User: Here is the target, a lettuce (Lactuca) protein with a bifunctional inhibitor/plant lipid transfer protein/seed storage helical domain: MNVPYVYGIAMILFGTLLLVKTQGGITSLYCDIEKLIPCLQYGDPAVRPPSRDSECCINIREQEPCLCMFWRDPEFQEEFDTPGALRVARFCRITLPNAAICG

And here is the starting nanobody: QVQLQESGGGLVQAGGSLRLSCAASGSVSDISKHGWYRQAPGKQRELLASIGFLGSTKYADSVKDRFTISRDNAKNTVYLQINSLKPEDTAVYYCNSKNLFGRPGGAEYWGQGTQVTVSS

The two are predicted to dock like this:
């Protein structure tokens, strides 16, 4: 088995296992909805979109593994399907949670 | 440690309009969801409208063509515009704030309510 194939399988399984374990354990200590506060301004279409090096983009990329956990809360779920959320996702280059990804 | 104060209620003739206000003070979180509820005598409290921290809105079917929720984050105030009022809209109107700070779920706060009375 050549090294790139082994790393590919390990990363998929490792990444999957980490997401499950970290969402249920260790990642809950690092999942912090307050890190998304710098992104709230982009709900206003008059505000310029975030740059990739903005506090918003840095924080939401760091929190990206936690977004499904936030999405599963009914109180947050609708906010991820708003024009502001889509704009942040586009300009920060992250994948927004939805039923297909998190369900 | 959030205090909510409703205002703008009163007596109004059928077909009229009111603008209800809910001022939030104290440790108000930017990541909060606000709602307007009402409760008529002998009835359960019902959700009328909610507004999320990114501006998502949701309305009960019974009111969606007549009521409009909005928020002014600079004033920490949530509004409910209630139009084309009917005697059936007579109730105490409550605002609600749910602090979504930190983790899924959070503290929930209620105002004391404002009476809306619609006469024919």
């Amino acid at each position: 088995m050549n090294v790139p194939y082994v790393y590919g399988i390990a990363m998929i399984l490792f990444g999957t296992l980490l997401l499950v374990k970290t969402q249920g354990g260790i990642t809950s200590l690092y999942c912090d909805i307050e890190k998304l506060i710098p992104c709230l301004q982009y709900g206003d279409p008059a505000v310029r979109p975030p740059s990739r090096d903005s506090e918003c983009c840095i924080n939401i990329r760091e929190q990206e593994p936690c977004l499904c956990m936030f999405w599963r809360d009914p109180e947050f779920q609708e906010e991820f399907d708003t024009p502001g959320a889509l704009r942040v996702a586009r300009f920060c280059r992250i994948t927004l949670p939805n039923a297909a990804i998190c369900g | 440690q959030v205090q909510l104060q409703e205002s703008g209620g009163g007596l109004v003739q059928a077909g009229g309009s009111l603008r209800l206000s809910c001022a939030a003070s104290g440790s108000v979180s930017d990541i909060s969801k606000h709602g307007w509820y009402r409760q008529a005598p002998g009835k359960q409290r019902e959700l009328l409208a909610s507004i999320g921290f990114l501006g998502s809105t949701k309305y009960a079917d019974s009111v969606k063509d007549r009521f409009t929720i909005s928020r002014d984050n600079a004033k920490n105030t949530v509004y409910l515009q209630i139009n084309s009022l009917k005697p059936e809209d007579t109730a105490v109107y409550y605002c609600n704030s749910k602090n979504l700070f930190g983790r899924p779920g959070g503290a929930e706060y209620w105002g004391q309510g404002t009476q809306v009375t619609v006469s024919s």

What is the site like?

Reply: It is mostly helical. The target offers hydrophobic side chains, including I33, I37, L40, F76, F80 and V88, alongside acidic ones such as E34, E75, E78 and E79. Numbering is sequential along each chain, with no antibody scheme applied. All structures and binding changes here are computed, not measured. The starting nanobody has no reliable pose on the target.

User: What does L54F/S56K in CDR2 do?

Reply: It is predicted to be beneficial and becomes the incumbent, the best design so far and the basis for further substitutions. A defined pose appears, with binder F54 against target C39, E79 and A85, and binder K56 against target T82. Both make backbone hydrogen bonds to E79. The aromatic ring may supply useful packing surface, but neither substitution is tested alone.

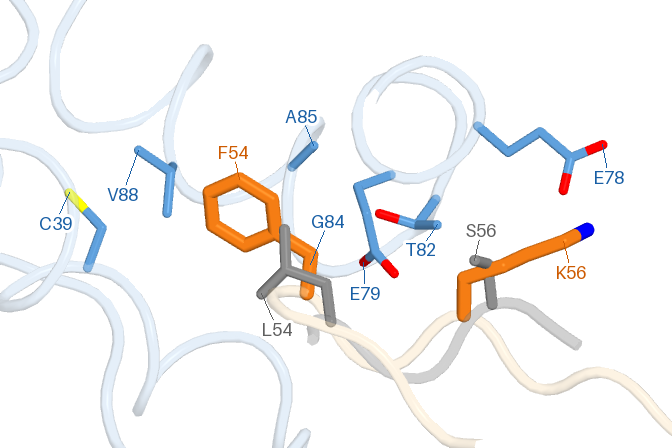
L54F/S56K, with old side chains gray, new ones orange and target residues blue, including C39, E79, T82 and A85. Dashes in these pictures mark polar contacts in a single prediction; the text goes by what most predictions agree on, which may be fewer bonds.

User: How about D30R/F54R/N99D?

Reply: This is expected to hurt badly. Binder D30 in CDR1 and N99 in CDR3 have no steady contacts to lose, whereas F54 lies against target C39, E79 and A85, and the variant cannot be placed reliably. Swapping that ring for a charged side chain is a plausible cause, though the other substitutions may contribute.

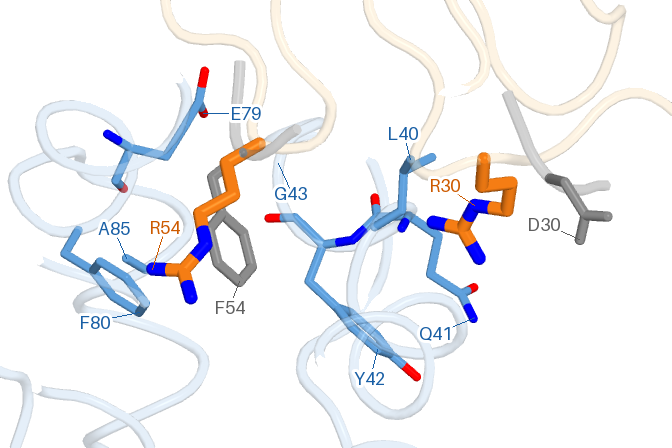
F54R and D30R laid onto the earlier pose, near target L40, Q41, E79 and F80.

User: And D30Y/G52N?

Reply: The pair is predicted to be strongly deleterious. In the incumbent, CDR2 residue G52 only grazes target E79, and the variant has no dependable pose. Asparagine might crowd this spot or disfavor a backbone shape that glycine allows, but its effect is mixed with that of D30Y.

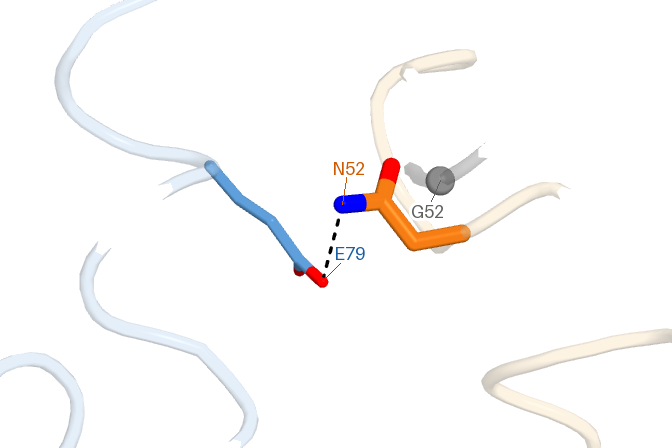
G52N beside target E79.

User: What happens with F54Q/N99P?

Reply: It is expected to hurt considerably. The pose becomes uncertain, leaving no new contacts to interpret. Polar glutamine may be a poor replacement for the binder ring resting on target C39 and A85, although the proline in CDR3 cannot be judged separately.

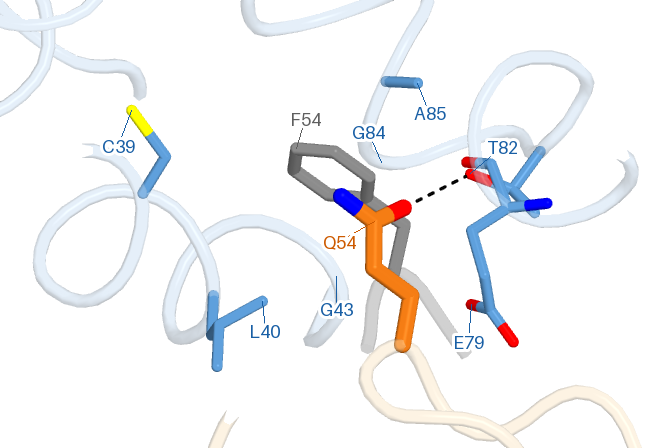
F54Q among target C39, L40, E79 and A85.

User: What about D30Q/F53Y/N99K?

Reply: The prediction is deleterious, so L54F/S56K remains the incumbent. Its CDR2 residue F53 nestles among target L36, I37, L40, F76 and E79, while the variant lacks a trustworthy pose. A tyrosine hydroxyl could be costly to bury in such greasy surroundings, but the three substitutions are not separated.

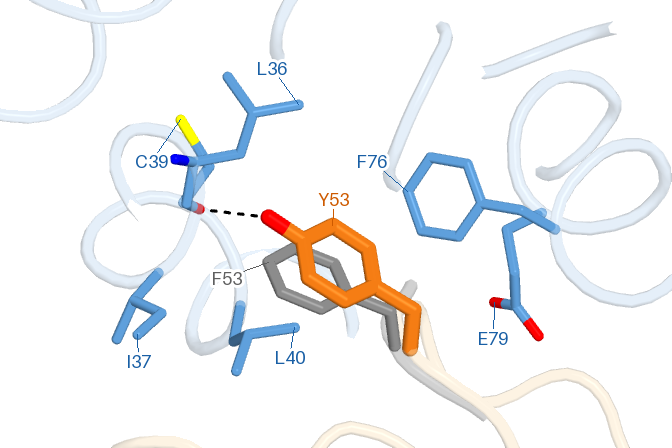
F53Y with target L36, I37, L40, F76 and E79.

User: How does D30R/F54W/L100I fare?

Reply: It is expected to help, and all three are carried forward. Binder W54 keeps the phenylalanine's contacts, extends to target L40, F80, G84 and V88, and hydrogen-bonds to the backbone of C39. That suits an indole, which has a broad face and an NH donor. Binder R30 now meets target I37, and CDR3 residue I100 rests on target D73 and F76, where leucine only brushes F76.

The pose also shifts: binder I31 gains target I33 and I37, while binder F53 leaves L36 and I37. The credit belongs to the combination.

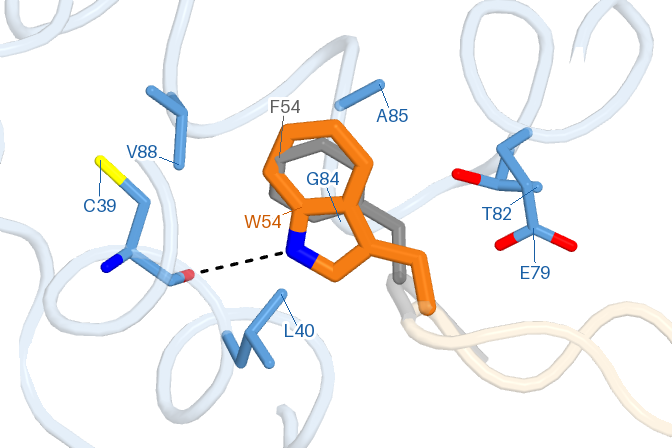
F54W surrounded by target C39, L40, E79, G84, A85 and V88.

User: What does I31V in CDR1 do?

Reply: It is predicted to be beneficial and joins the incumbent. Binder I31 touches target I33, E34 and I37; valine, one carbon smaller, keeps I33 and E34. Binder W54 also stops packing against target C39. A smaller branched side chain may fit more comfortably, but the contacts alone do not explain the gain.

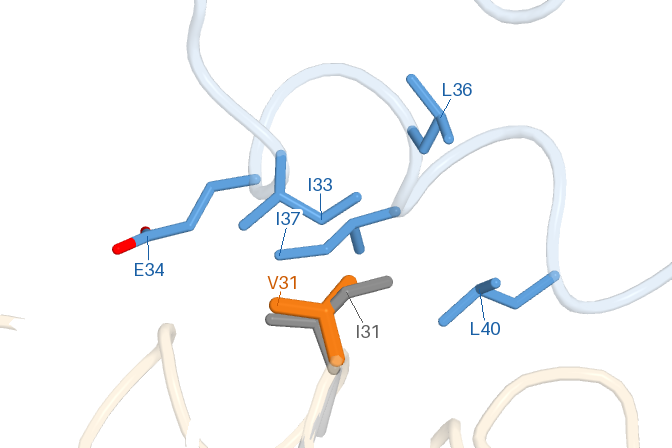
I31V next to target I33, E34 and I37.

User: And S27D/V31Q/G52S?

Reply: A large deleterious effect is predicted. In CDR1, D27 loses the serine's hydrogen bond to target E34, and Q31 loses the valine's packing on I33 and E34. The pose moves, and binder I100 leaves target I33 and F70. Binder S52 gains a hydrogen bond to target E79, and binder R30 and K33 form salt bridges with E34 and E78 respectively, apparently without compensating. Repulsion between D27 and target E34 may play a part.

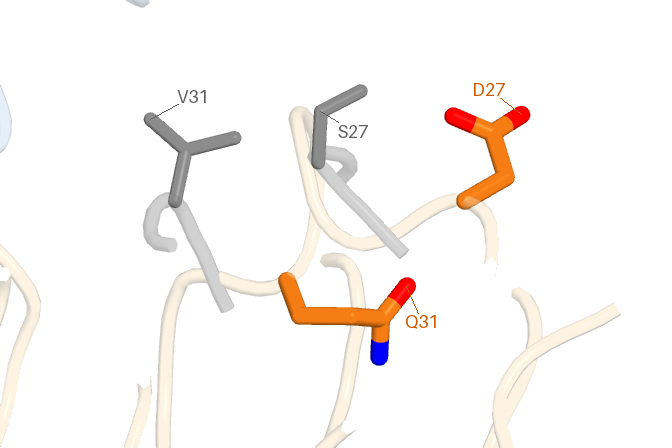
V31Q and S27D, with the old binder laid onto the new pose and no target residue close enough to draw.

User: What about V31A alone?

Reply: It is expected to hurt greatly. Alanine touches target I37 in place of I33 and E34. The hydrogen bond from binder S27 to E34 also goes, as does the packing of binder I100 on target I33 and of binder K33 on target F76, though binder F101 picks up F76. Since valine outperforms both isoleucine and alanine, this position seems to prefer an intermediate size.

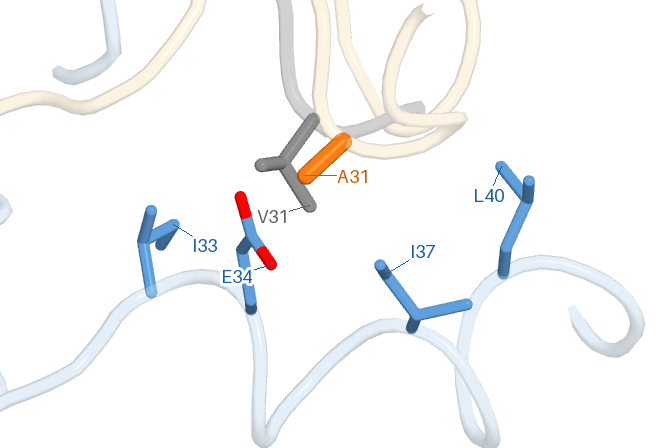
V31A near target I33, E34, I37 and L40.

User: How does W54Y compare?

Reply: It is predicted to be highly deleterious. The incumbent's W54 spans target L36, L40, F80, G84, A85 and V88 and bonds to the C39 backbone; with tyrosine, no convincing pose emerges. This single substitution suggests that an aromatic ring is not enough in this design, and that the indole's size or donor geometry matters.

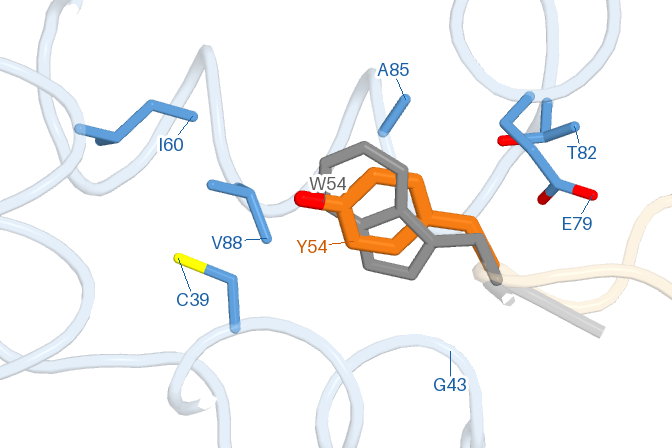
W54Y with target C39, I60, E79, A85 and V88.

User: And V31L/W54Q/G102I?

Reply: This design is expected to hurt severely. It alters binder V31, which contacts target I33 and E34, and removes the indole from its hydrophobic patch; CDR3 residue G102 has no steady contact. The resulting placement is unreliable. Given W54Y, losing tryptophan is a likely contributor.

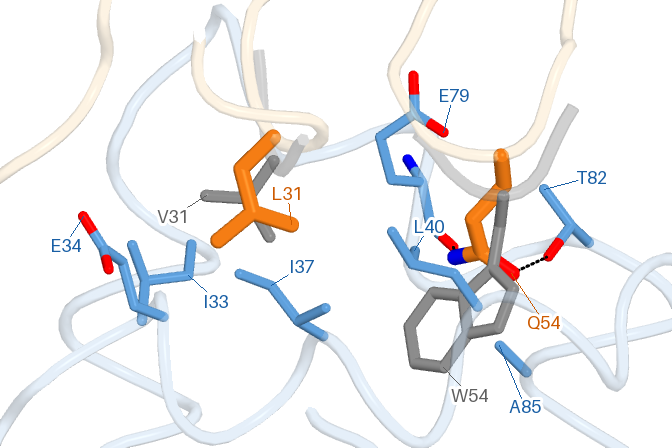
W54Q and V31L near target I33, E34, L40, E79 and A85.

User: What does K98R in CDR3 change?

Reply: It is predicted to be neutral, so the incumbent keeps lysine. Binder K98 skims target E75 and F76, whereas arginine packs against E75. Binder W54 and K56 add contacts with target T82 and E78 respectively. The charge is conserved, and the extra contacts seem to count for little.

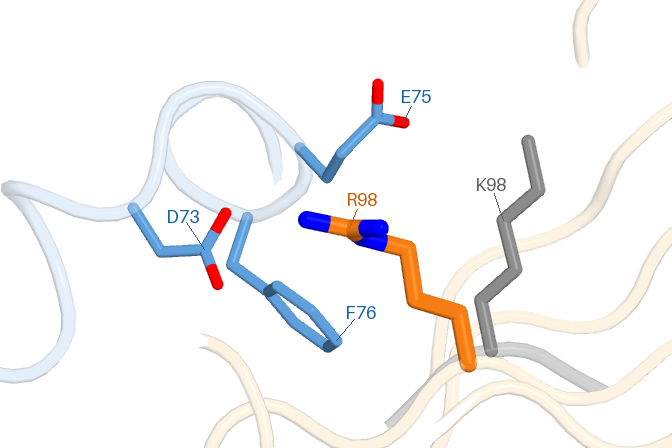
K98R beside target D73, E75 and F76.

User: What about G52N by itself?

Reply: The predicted effect is strongly deleterious. Binder G52 makes only glancing contact with target E79, yet asparagine leaves the complex without a settled pose. Glycine may provide the room or backbone geometry that lets its neighbors F53 and W54 hydrogen-bond to E79.

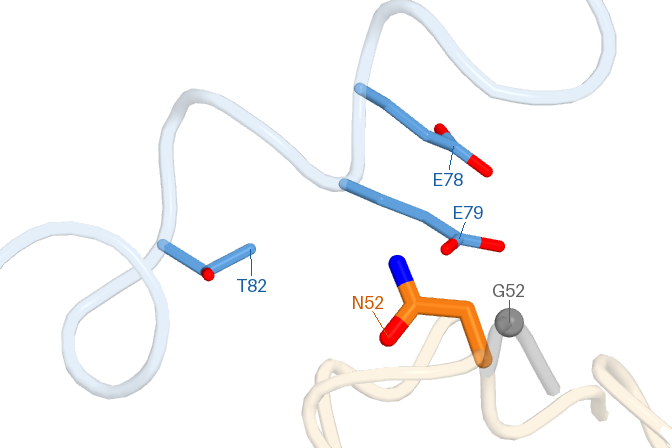
G52N near target E78, E79 and T82.

User: And R103H in CDR3?

Reply: It is expected to help and is kept. Binder R103 forms salt bridges with target D32 and E34 and leans on I33. Histidine replaces these with a hydrogen bond to E34, while binder V31 gains target I37. A shorter side chain might let CDR1 settle better, but the contacts do not clearly explain why giving up salt bridges pays.

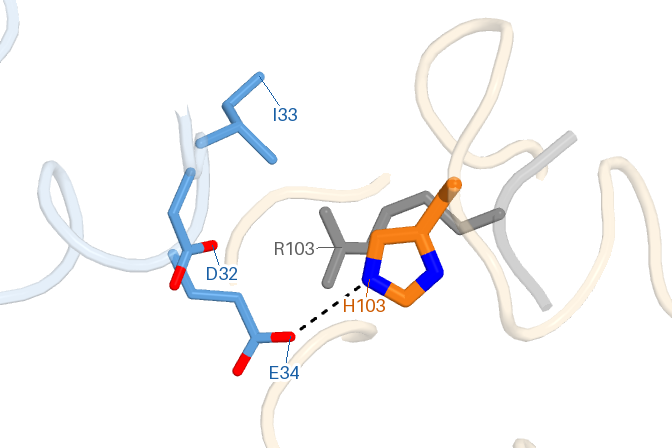
R103H alongside target D32, I33 and E34.

User: How does G102I/H103L/A107E do?

Reply: It is predicted to be markedly deleterious. Leucine cannot make the histidine's hydrogen bond to target E34, and none of the new CDR3 residues holds a steady contact. Binder V31 loses E34, and binder F53 and I100 lose target I33, although F101 gains it. The combination appears to loosen this edge of the interface.

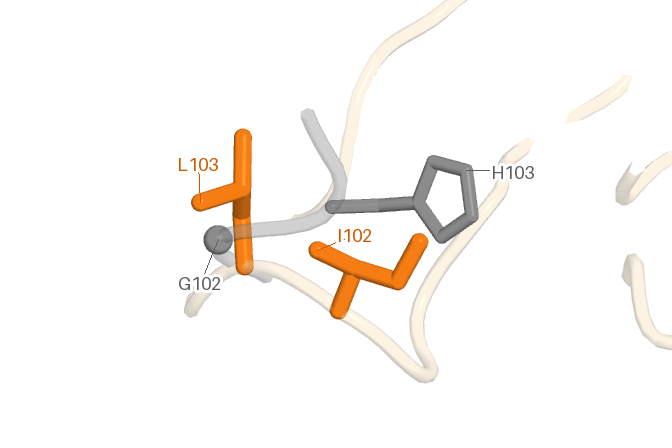
H103L and G102I, with the old binder laid onto the new pose and no target residue within drawing range.

User: What about H34M/K98R/N99P?

Reply: Together they are predicted to be beneficial, giving a new incumbent. Binder position 34 in CDR1 has no steady contact before or after. R98 keeps the salt bridge that lysine makes with target E75 in the preceding incumbent, and P99 grazes E75 where asparagine grazes D73 and F76.

Elsewhere, binder G55 gains a backbone hydrogen bond to target E79, framework N73 bonds to the target L40 backbone, and H103 packs against E34, while binder I100 and F101 shed some contacts. The benefit may come indirectly through loop shape, but no single substitution can claim it.

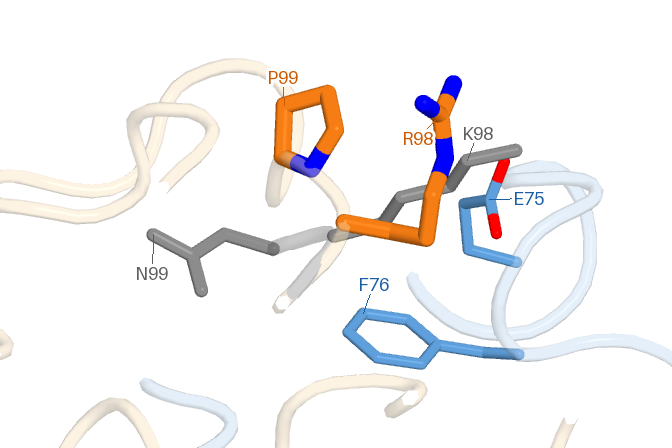
K98R and N99P next to target E75 and F76.

User: Which design is best overall?

Reply: The one carrying D30R/I31V/H34M/L54W/S56K/K98R/N99P/L100I/R103H. These are expected to help greatly relative to the start, and the interface is confidently predicted.

Its sequence is: QVQLQESGGGLVQAGGSLRLSCAASGSVSRVSKMGWYRQAPGKQRELLASIGFWGKTKYADSVKDRFTISRDNAKNTVYLQINSLKPEDTAVYYCNSRPIFGHPGGAEYWGQGTQVTVSS

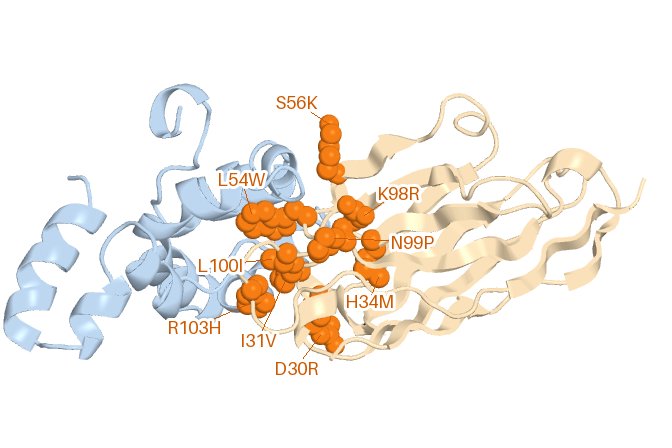
The whole final complex, with the target pale blue, the binder pale orange and side chains that differ from the start as orange spheres.

User: So what does this target want from a binder?

Reply: The predictions favor a CDR2 anchor: tryptophan at 54 against target L40, F80, A85 and V88, phenylalanine at 53 against I33, L40 and F76, and glycine at 52, with binder positions 53 to 55 making backbone hydrogen bonds to target E79.

Around it, they favor compact hydrophobic side chains, binder V31 and I100, on target I33. Target E34 takes hydrogen bonds from binder S27 and H103, while positive residues meet other acids: binder K33 and R98 pair with E75, and K58 with E78. Some of these roles rest on modelled contacts alone.

The clearest things to avoid are tyrosine for tryptophan at 54, asparagine at 52 and alanine at 31. Combined substitutions also argue, less directly, against glutamine or arginine at 54 and against removing the hydrogen-bond partners of target E34.